# Fitting a helical minibinder to the loops of an HNH domain

How does a rigid helix grip a surface made largely of loops? This site on an HNH domain-containing protein mixes greasy side chains with exposed backbone and a few positive charges. A binder has to cover the nonpolar parts without stranding polar groups away from water.

Target sequence: MNEKECRERANEREAGYCALCGLYLPLTLHHRKKRSQGGKWDLTNCVMVCGHGTKGCHGWIENNPNAAEDKGFHVRPWQNPAETPLLYQGRQALLTEEGTVEHVS

The starting design, a 92-residue minibinder: QLLDFSNLSKEEREKLRERMLSAMKAMYRLVKAVLERAKSRKSSETVSEAESFLERMEFTMDNKQAFDDDLLVSAFFTMPDQTRRIIRKLLQ

Co-folded model of the target and the binder:
């Protein structure tokens, strides 16, 4: 899918609630795997998180790379985002290409 | 009053911020106490939902410096509804 479709579908999935902290806040798109490292515009890689720049969860992810990776919000170049769990709104989950969230615990 | 932070001194903003964080902590403690009393009577899905809510609140409070005043105010105005919904499910 393209960027526009991915943003629309990711926004629908999160519905105003941050993918990490679960608070109802203004959201920004975050690539779990960086585009420079092969990260794609798809619903397994893209999540909506609160804040921007150095603020909110977006800022937290950027300023805490190891902790963010432990929570599944950074995905290494050799990992598949579809197979890498994340702590989605307080629960471990897998994101699907269809735009659903599958809890794993 | 809470919609217009521009009229507050730095000290007043800091006090308001601390009161909002204290209120969030009180909501956390309330949900935790209700969950502990309801836990044995509720479905695993309801318990997991309450536990995920507590996890999210813990994350926010533990990382409060990432949330500026605008973000924290927005969170403060929406969190009571989320708290009320969880408590209602635990008490039903």
């Amino acid at each position: 899918m393209n960027e526009k479709e991915c943003r629309e579908r990711a926004n629908e999935r999160e519905a105003g609630y941050c993918a990490l902290c679960g608070l109802y806040l203004p959201l920004t798109l975050h690539h779990r795997k960086k585009r420079s490292q092969g990260g794609k515009w798809d619903l397994t890689n893209c999540v909506m998180v609160c804040g921007h720049g150095t603020k909110g969860c977006h800022g937290w992810i950027e300023n805490n790379p190891n902790a963010a990776e432990d929570k599944g919000f950074h995905v290494r170049p050799w990992q598949n985002p579809a197979e890498t769990p994340l702590l989605y709104q307080g629960r471990q989950a897998l994101l699907t290409e269809e735009g659903t969230v599958e809890h794993v615990s | 009053q809470l919609l217009d932070f521009s009229n507050l001194s730095k000290e007043e903003r800091e006090k308001l911020r601390e009161r909002m964080l204290s209120a969030m902590k009180a909501m956390y403690r309330l949900v935790k106490a209700v969950l502990e009393r309801a836990k044995s009577r509720k479905s695993s899905e309801t318990v997991s939902e309450a536990e995920s809510f507590l996890e999210r609140m813990e994350f926010t409070m533990d990382n409060k410096q990432a949330f500026d005043d605008d973000l924290l105010v927005s969170a403060f105005f929406t969190m009571p509804d989320q708290t009320r919904r969880i408590i209602r499910k635990l008490l039903q």

The structures and every change in binding described here come from computation, and none has been checked by experiment. Each mutant makes one replacement in the binder and is compared with the working design, the best so far.

## 1. What does S74K do?

Ser74, on the binder's third helix, only grazes the target's Tyr24 and Leu25.

Prediction: Binding is stronger. Lys74 rests against the target's Pro26, probably because its long hydrocarbon stem spans a gap that serine cannot. The binder's Phe67 also gains contact with the target's Leu23. S74K joins the working design.

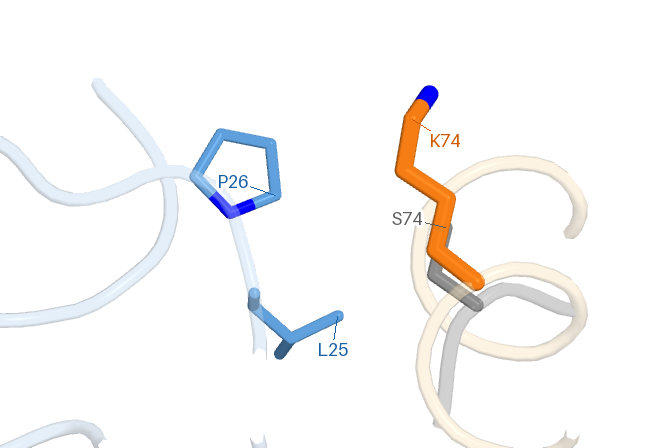
S74K near the target's Leu25 and Pro26, with the old side chain gray, the new one orange and target residues blue. These views use one predicted model apiece and draw its polar contacts as dashes; a bond that most other predictions lack is treated as absent in the text.

## 2. How does R56A fare?

Arg56, on the second helix, lies against the target's Cys21, Gly22 and Gln89 and hydrogen-bonds to the Gly22 backbone.

Prediction: The modelled interaction gets weaker. Of those partners, Ala56 keeps only Cys21. The binder's Thr78 and Gln82 form new backbone hydrogen bonds with the target, but these apparently cannot make up for the arginine and for packing lost elsewhere. Arg56 stays.

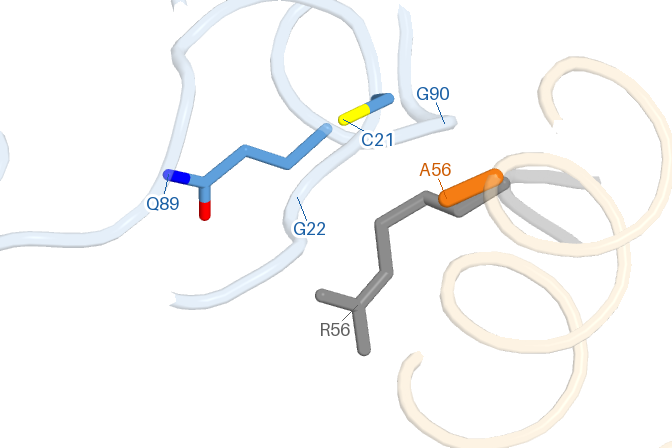
R56A with the target's Cys21, Gly22, Gln89 and Gly90.

## 3. What follows from Q82N?

Gln82, on the third helix, brushes the target's Tyr17, Gly22 and Tyr24.

Prediction: The replacement is expected to hurt. Asn82 has no lasting contact with the target. It carries the same amide on a chain one carbon shorter, so reach is the likely problem. Glutamine is retained.

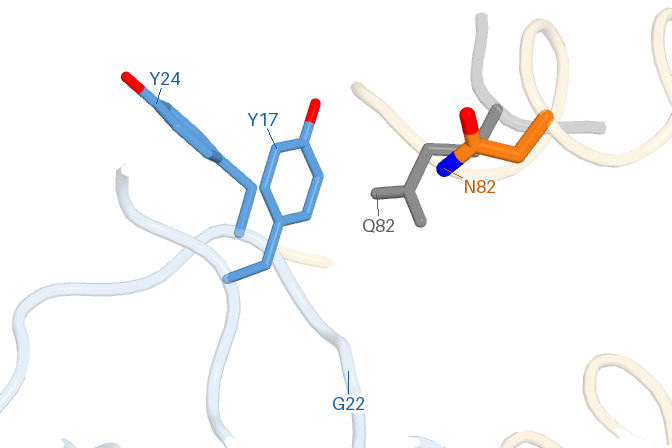
Q82N with the target's Tyr17, Gly22 and Tyr24.

## 4. What about T78V?

Thr78, also on the third helix, sits against the target's Tyr24. Valine has a similar shape, with a methyl in place of the hydroxyl.

Prediction: Binding is weaker. Val78 only skims the target's Leu23 and Tyr24, and the binder's Thr60, Ala66 and Phe67 lose packing, despite new hydrogen bonds elsewhere. A small polar group may suit this spot near exposed backbone, and Thr78 remains.

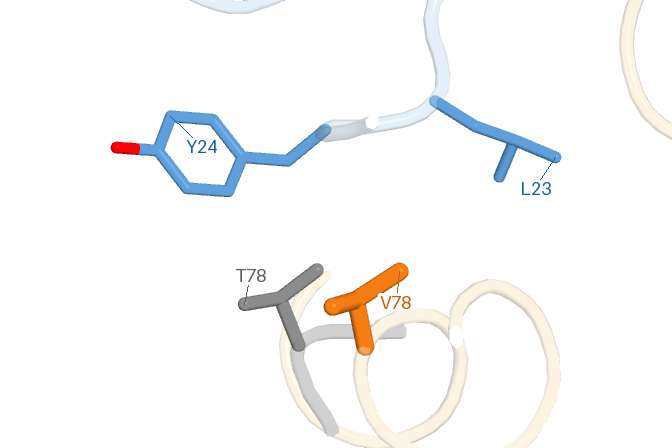
T78V beside the target's Leu23 and Tyr24.

## 5. How does L71I affect binding?

The binder's Leu71, on the third helix, contacts the target's Leu25 and Lys55.

Prediction: The modelled interaction gets much weaker. Ile71 keeps both partners, but the binder's nearby Phe67 loses the target's Cys21, Leu23 and Cys50. Branching closer to the backbone may push the loop carrying Phe67 out of place. Leucine stays.

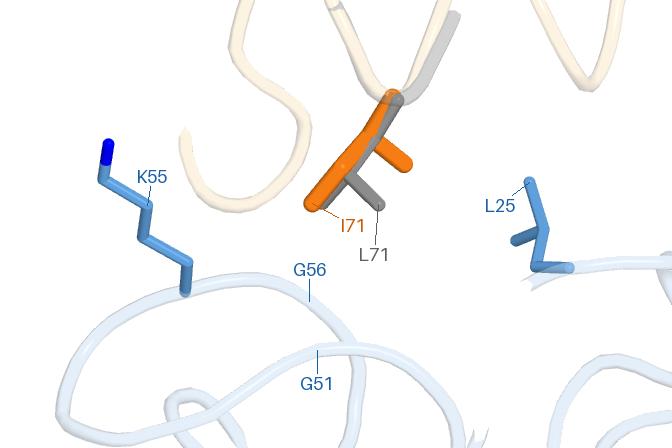
L71I with the target's Leu25, Gly51, Lys55 and Gly56.

## 6. What happens with F59M?

Phe59, on the second helix, nestles among the target's Leu20, Cys21, Cys57, Trp60 and Lys71.

Prediction: Binding is far weaker. The mutant cannot be placed reliably on the target, so its contacts are unknown. Methionine is nonpolar too, but a flexible chain plausibly fills this site less well than a flat ring. Phe59 is kept.

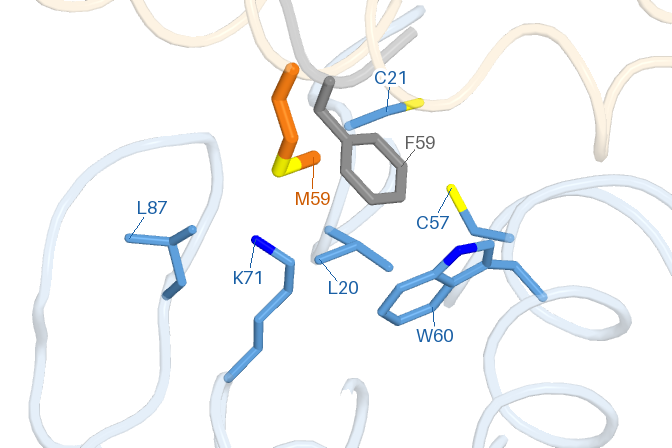
F59M among the target's Leu20, Cys21, Cys57, Trp60 and Lys71.

## 7. What does R56E do?

Glutamate reverses the charge of Arg56, which contacts the target's Cys21, Gly22 and Gln89.

Prediction: This is expected to hurt badly, and no trustworthy bound arrangement emerges. Like alanine, glutamate cannot donate arginine's hydrogen bond, and its negative charge may also repel backbone carbonyl oxygens. The working design is unchanged.

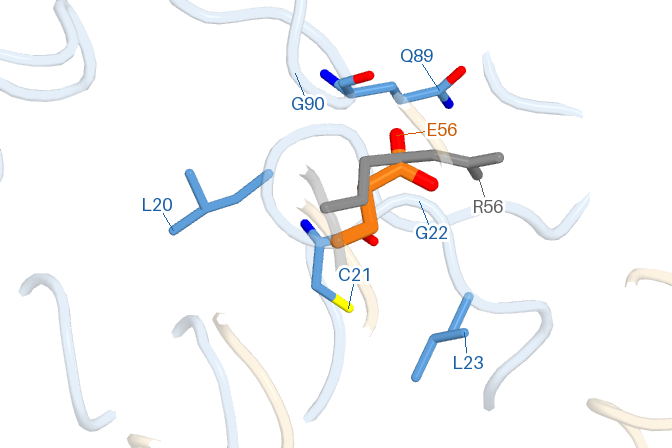
R56E near the target's Cys21, Gly22 and Gln89.

## 8. How does E55Y fare?

The binder's Glu55, on the second helix, touches the target's Gly90.

Prediction: Binding is about the same. Tyr55 hydrogen-bonds to the target's Leu20 backbone and meets Cys21, Leu87, Gln89 and Gly90. Meanwhile, the binder's Glu45 loses its salt bridge to the target's Arg91, and the binder's Ser52 and Arg56 lose packing. Gains and losses seem to cancel, so tyrosine is not adopted.

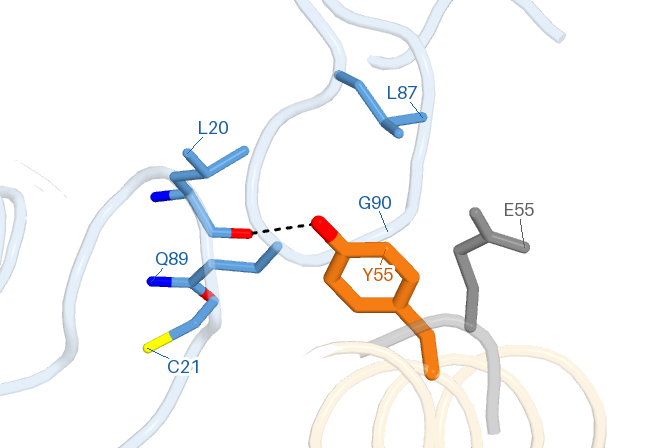
E55Y with the target's Leu20, Cys21, Leu87, Gln89 and Gly90.

## 9. What follows from F59W?

Tryptophan puts a larger ring system where Phe59 meets the target's Leu20, Cys21, Cys57, Trp60 and Lys71.

Prediction: The modelled interaction gets far weaker, with no dependable placement of the binder. Taken with the methionine mutant, this suggests that the site selects for phenylalanine's size and shape. Phe59 stays.

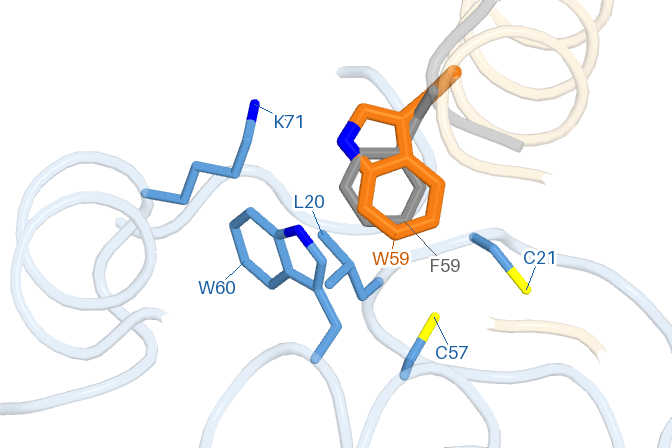
F59W among the target's Leu20, Cys21, Cys57, Trp60 and Lys71.

## 10. What about L71F?

An aromatic ring replaces the binder's Leu71, against the target's Leu25 and Lys55.

Prediction: Binding is much weaker, and the geometry of the complex is uncertain. The ring may be too bulky for a space where even isoleucine disturbs the packing. Leucine is retained.

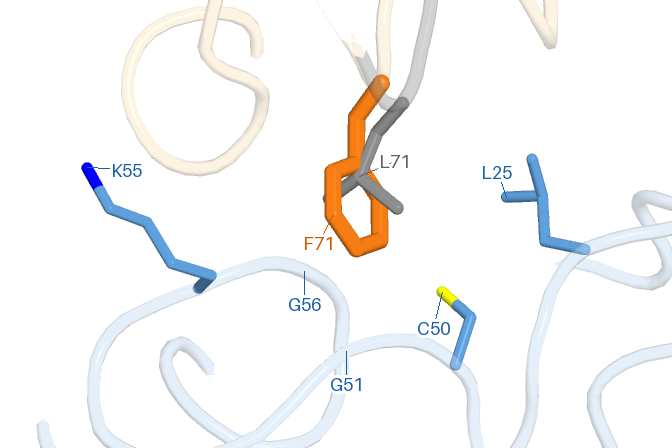
L71F with the target's Leu25, Cys50 and Lys55.

## 11. How does E55T affect binding?

Threonine is shorter than the binder's Glu55, which touches the target's Gly90, and carries no charge.

Prediction: The replacement is expected to help. Thr55 touches the same glycine, so the contacts do not explain the gain. A compact, neutral side chain may be easier to shield from water than glutamate, without the rearrangement seen with tyrosine. E55T is carried forward.

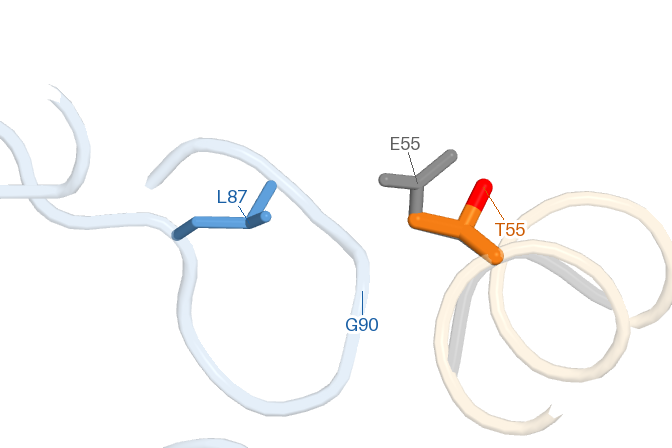
E55T beside the target's Leu87 and Gly90.

## 12. What happens with T55V?

Valine swaps a methyl for the hydroxyl of the binder's Thr55, next to the target's Gly90.

Prediction: The modelled interaction is essentially unchanged. Val55 keeps the glycine contact, suggesting that compact shape matters more here than the hydroxyl. Threonine remains.

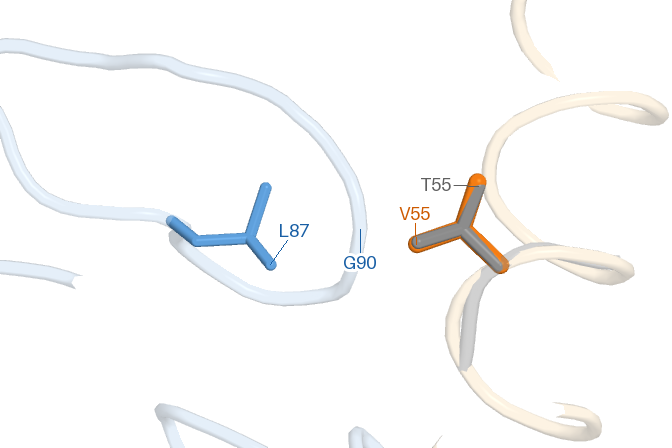
T55V beside the target's Leu87 and Gly90.

## 13. What does L71I do with Thr55 in place?

The binder's Leu71 still contacts the target's Leu25 and Lys55.

Prediction: Binding is weaker. Ile71 holds only Leu25, the binder's Thr60 loses the target's Leu23, and the binder's Phe67 loses the target's Cys50 and Gly56. Both isoleucine mutants disturb Phe67, which supports the idea that leucine helps position it. Leu71 stays.

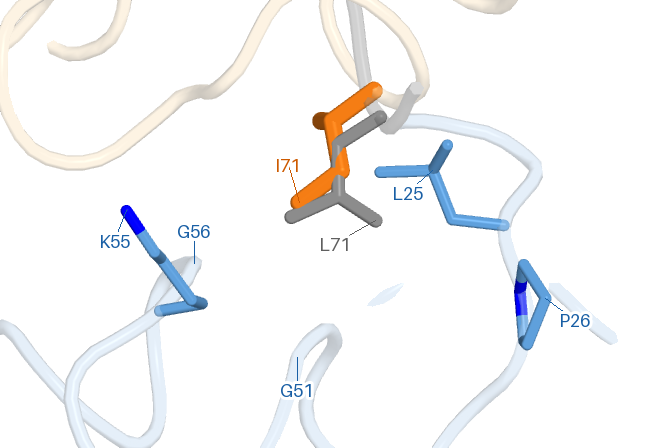
L71I with the target's Leu25, Pro26, Lys55 and Gly56.

## 14. How does S52A fare?

Ser52, on the second helix, lies against the target's Gly90 and Arg91.

Prediction: The modelled interaction gets stronger. Ala52 has the same partners, so the contacts offer no explanation. Alanine favors helices and leaves no hydroxyl to bury, and either could contribute. S52A enters the working design.

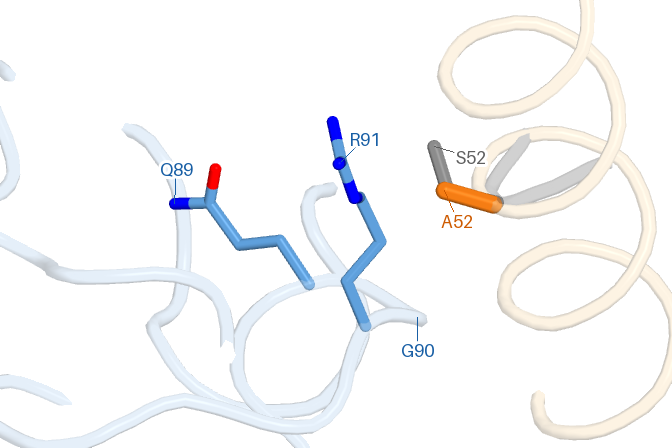
S52A near the target's Gln89, Gly90 and Arg91.

## 15. What follows from E14A?

Glu14, on the first helix, has no persistent contact with the target.

Prediction: Binding hardly changes. Ala14 makes no steady contact either, as fits a position away from the interface. Glutamate is kept.

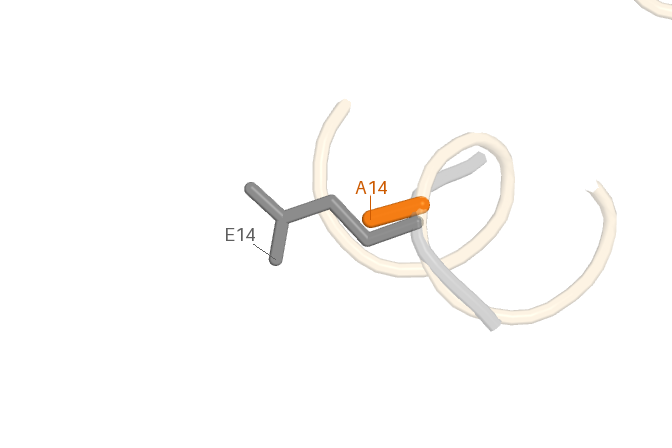
E14A, with no target residue close enough to draw.

## 16. What about S48L?

Ser48, on the second helix, only brushes the target's Arg91.

Prediction: The replacement is expected to make little difference. Leu48 does settle against Arg91, but covering a flexible, charged side chain at the edge of the site probably earns little. Serine remains.

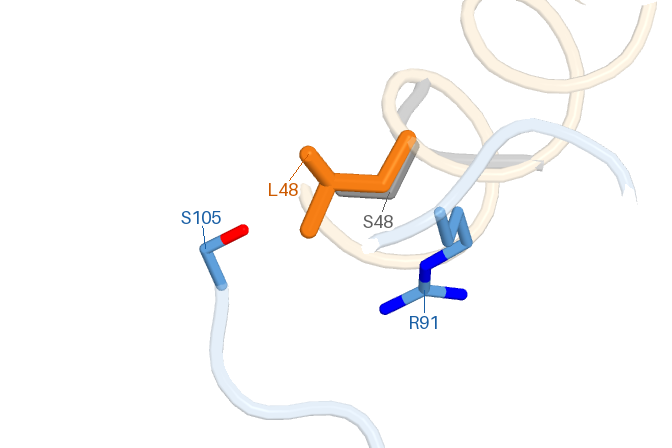
S48L with the target's Arg91 and Ser105.

## What this target wants from a binder

The best design is S52A+E55T+S74K, and its predicted binding is far stronger than that of the start, with a confidently modelled interface.

Final sequence: QLLDFSNLSKEEREKLRERMLSAMKAMYRLVKAVLERAKSRKSSETVSEAEAFLTRMEFTMDNKQAFDDDLLVKAFFTMPDQTRRIIRKLLQ

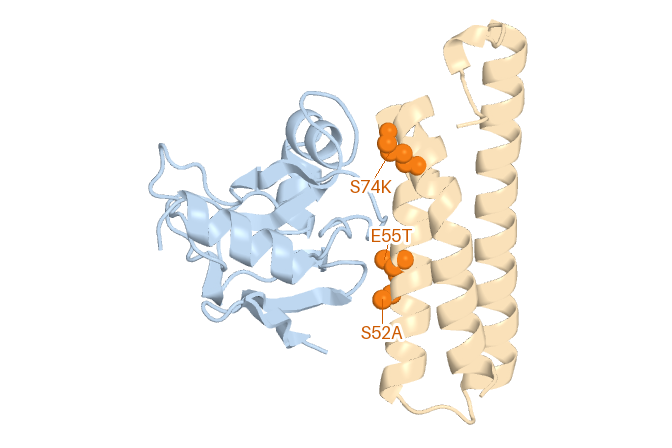
The final complex, with the target pale blue, the binder pale orange and the changed side chains as orange spheres.

The predictions favor a closely fitted nonpolar center: the binder's Phe59 beside the target's Cys57 and Trp60, and the binder's Leu71 against the target's Leu25, apparently supporting Phe67 in the binder's loop. Around this, they favor arginine at binder position 56, threonine at 78 and glutamine at 82, which in the final model reaches the target's Gly22 backbone. Near the target's Gly90, they prefer compact, neutral residues, with alanine at 52 and threonine or valine at 55. Lysine at 74 extends the interface to the target's Pro26.

The final model also keeps salt bridges from the binder's Glu45 and Asp68 to the target's Arg91 and Lys55, and hydrogen bonds from the binder's Asn63 and Ala66 to the target's Trp60 and Gly56. None of these binder positions is tested by replacement.

The predictions argue against reshaping the binder's side chains at 59 and 71, removing or reversing the charge at 56, dropping the hydroxyl at 78 and shortening 82. Extra bulk at 48 or 55 adds contacts with no expected gain in binding.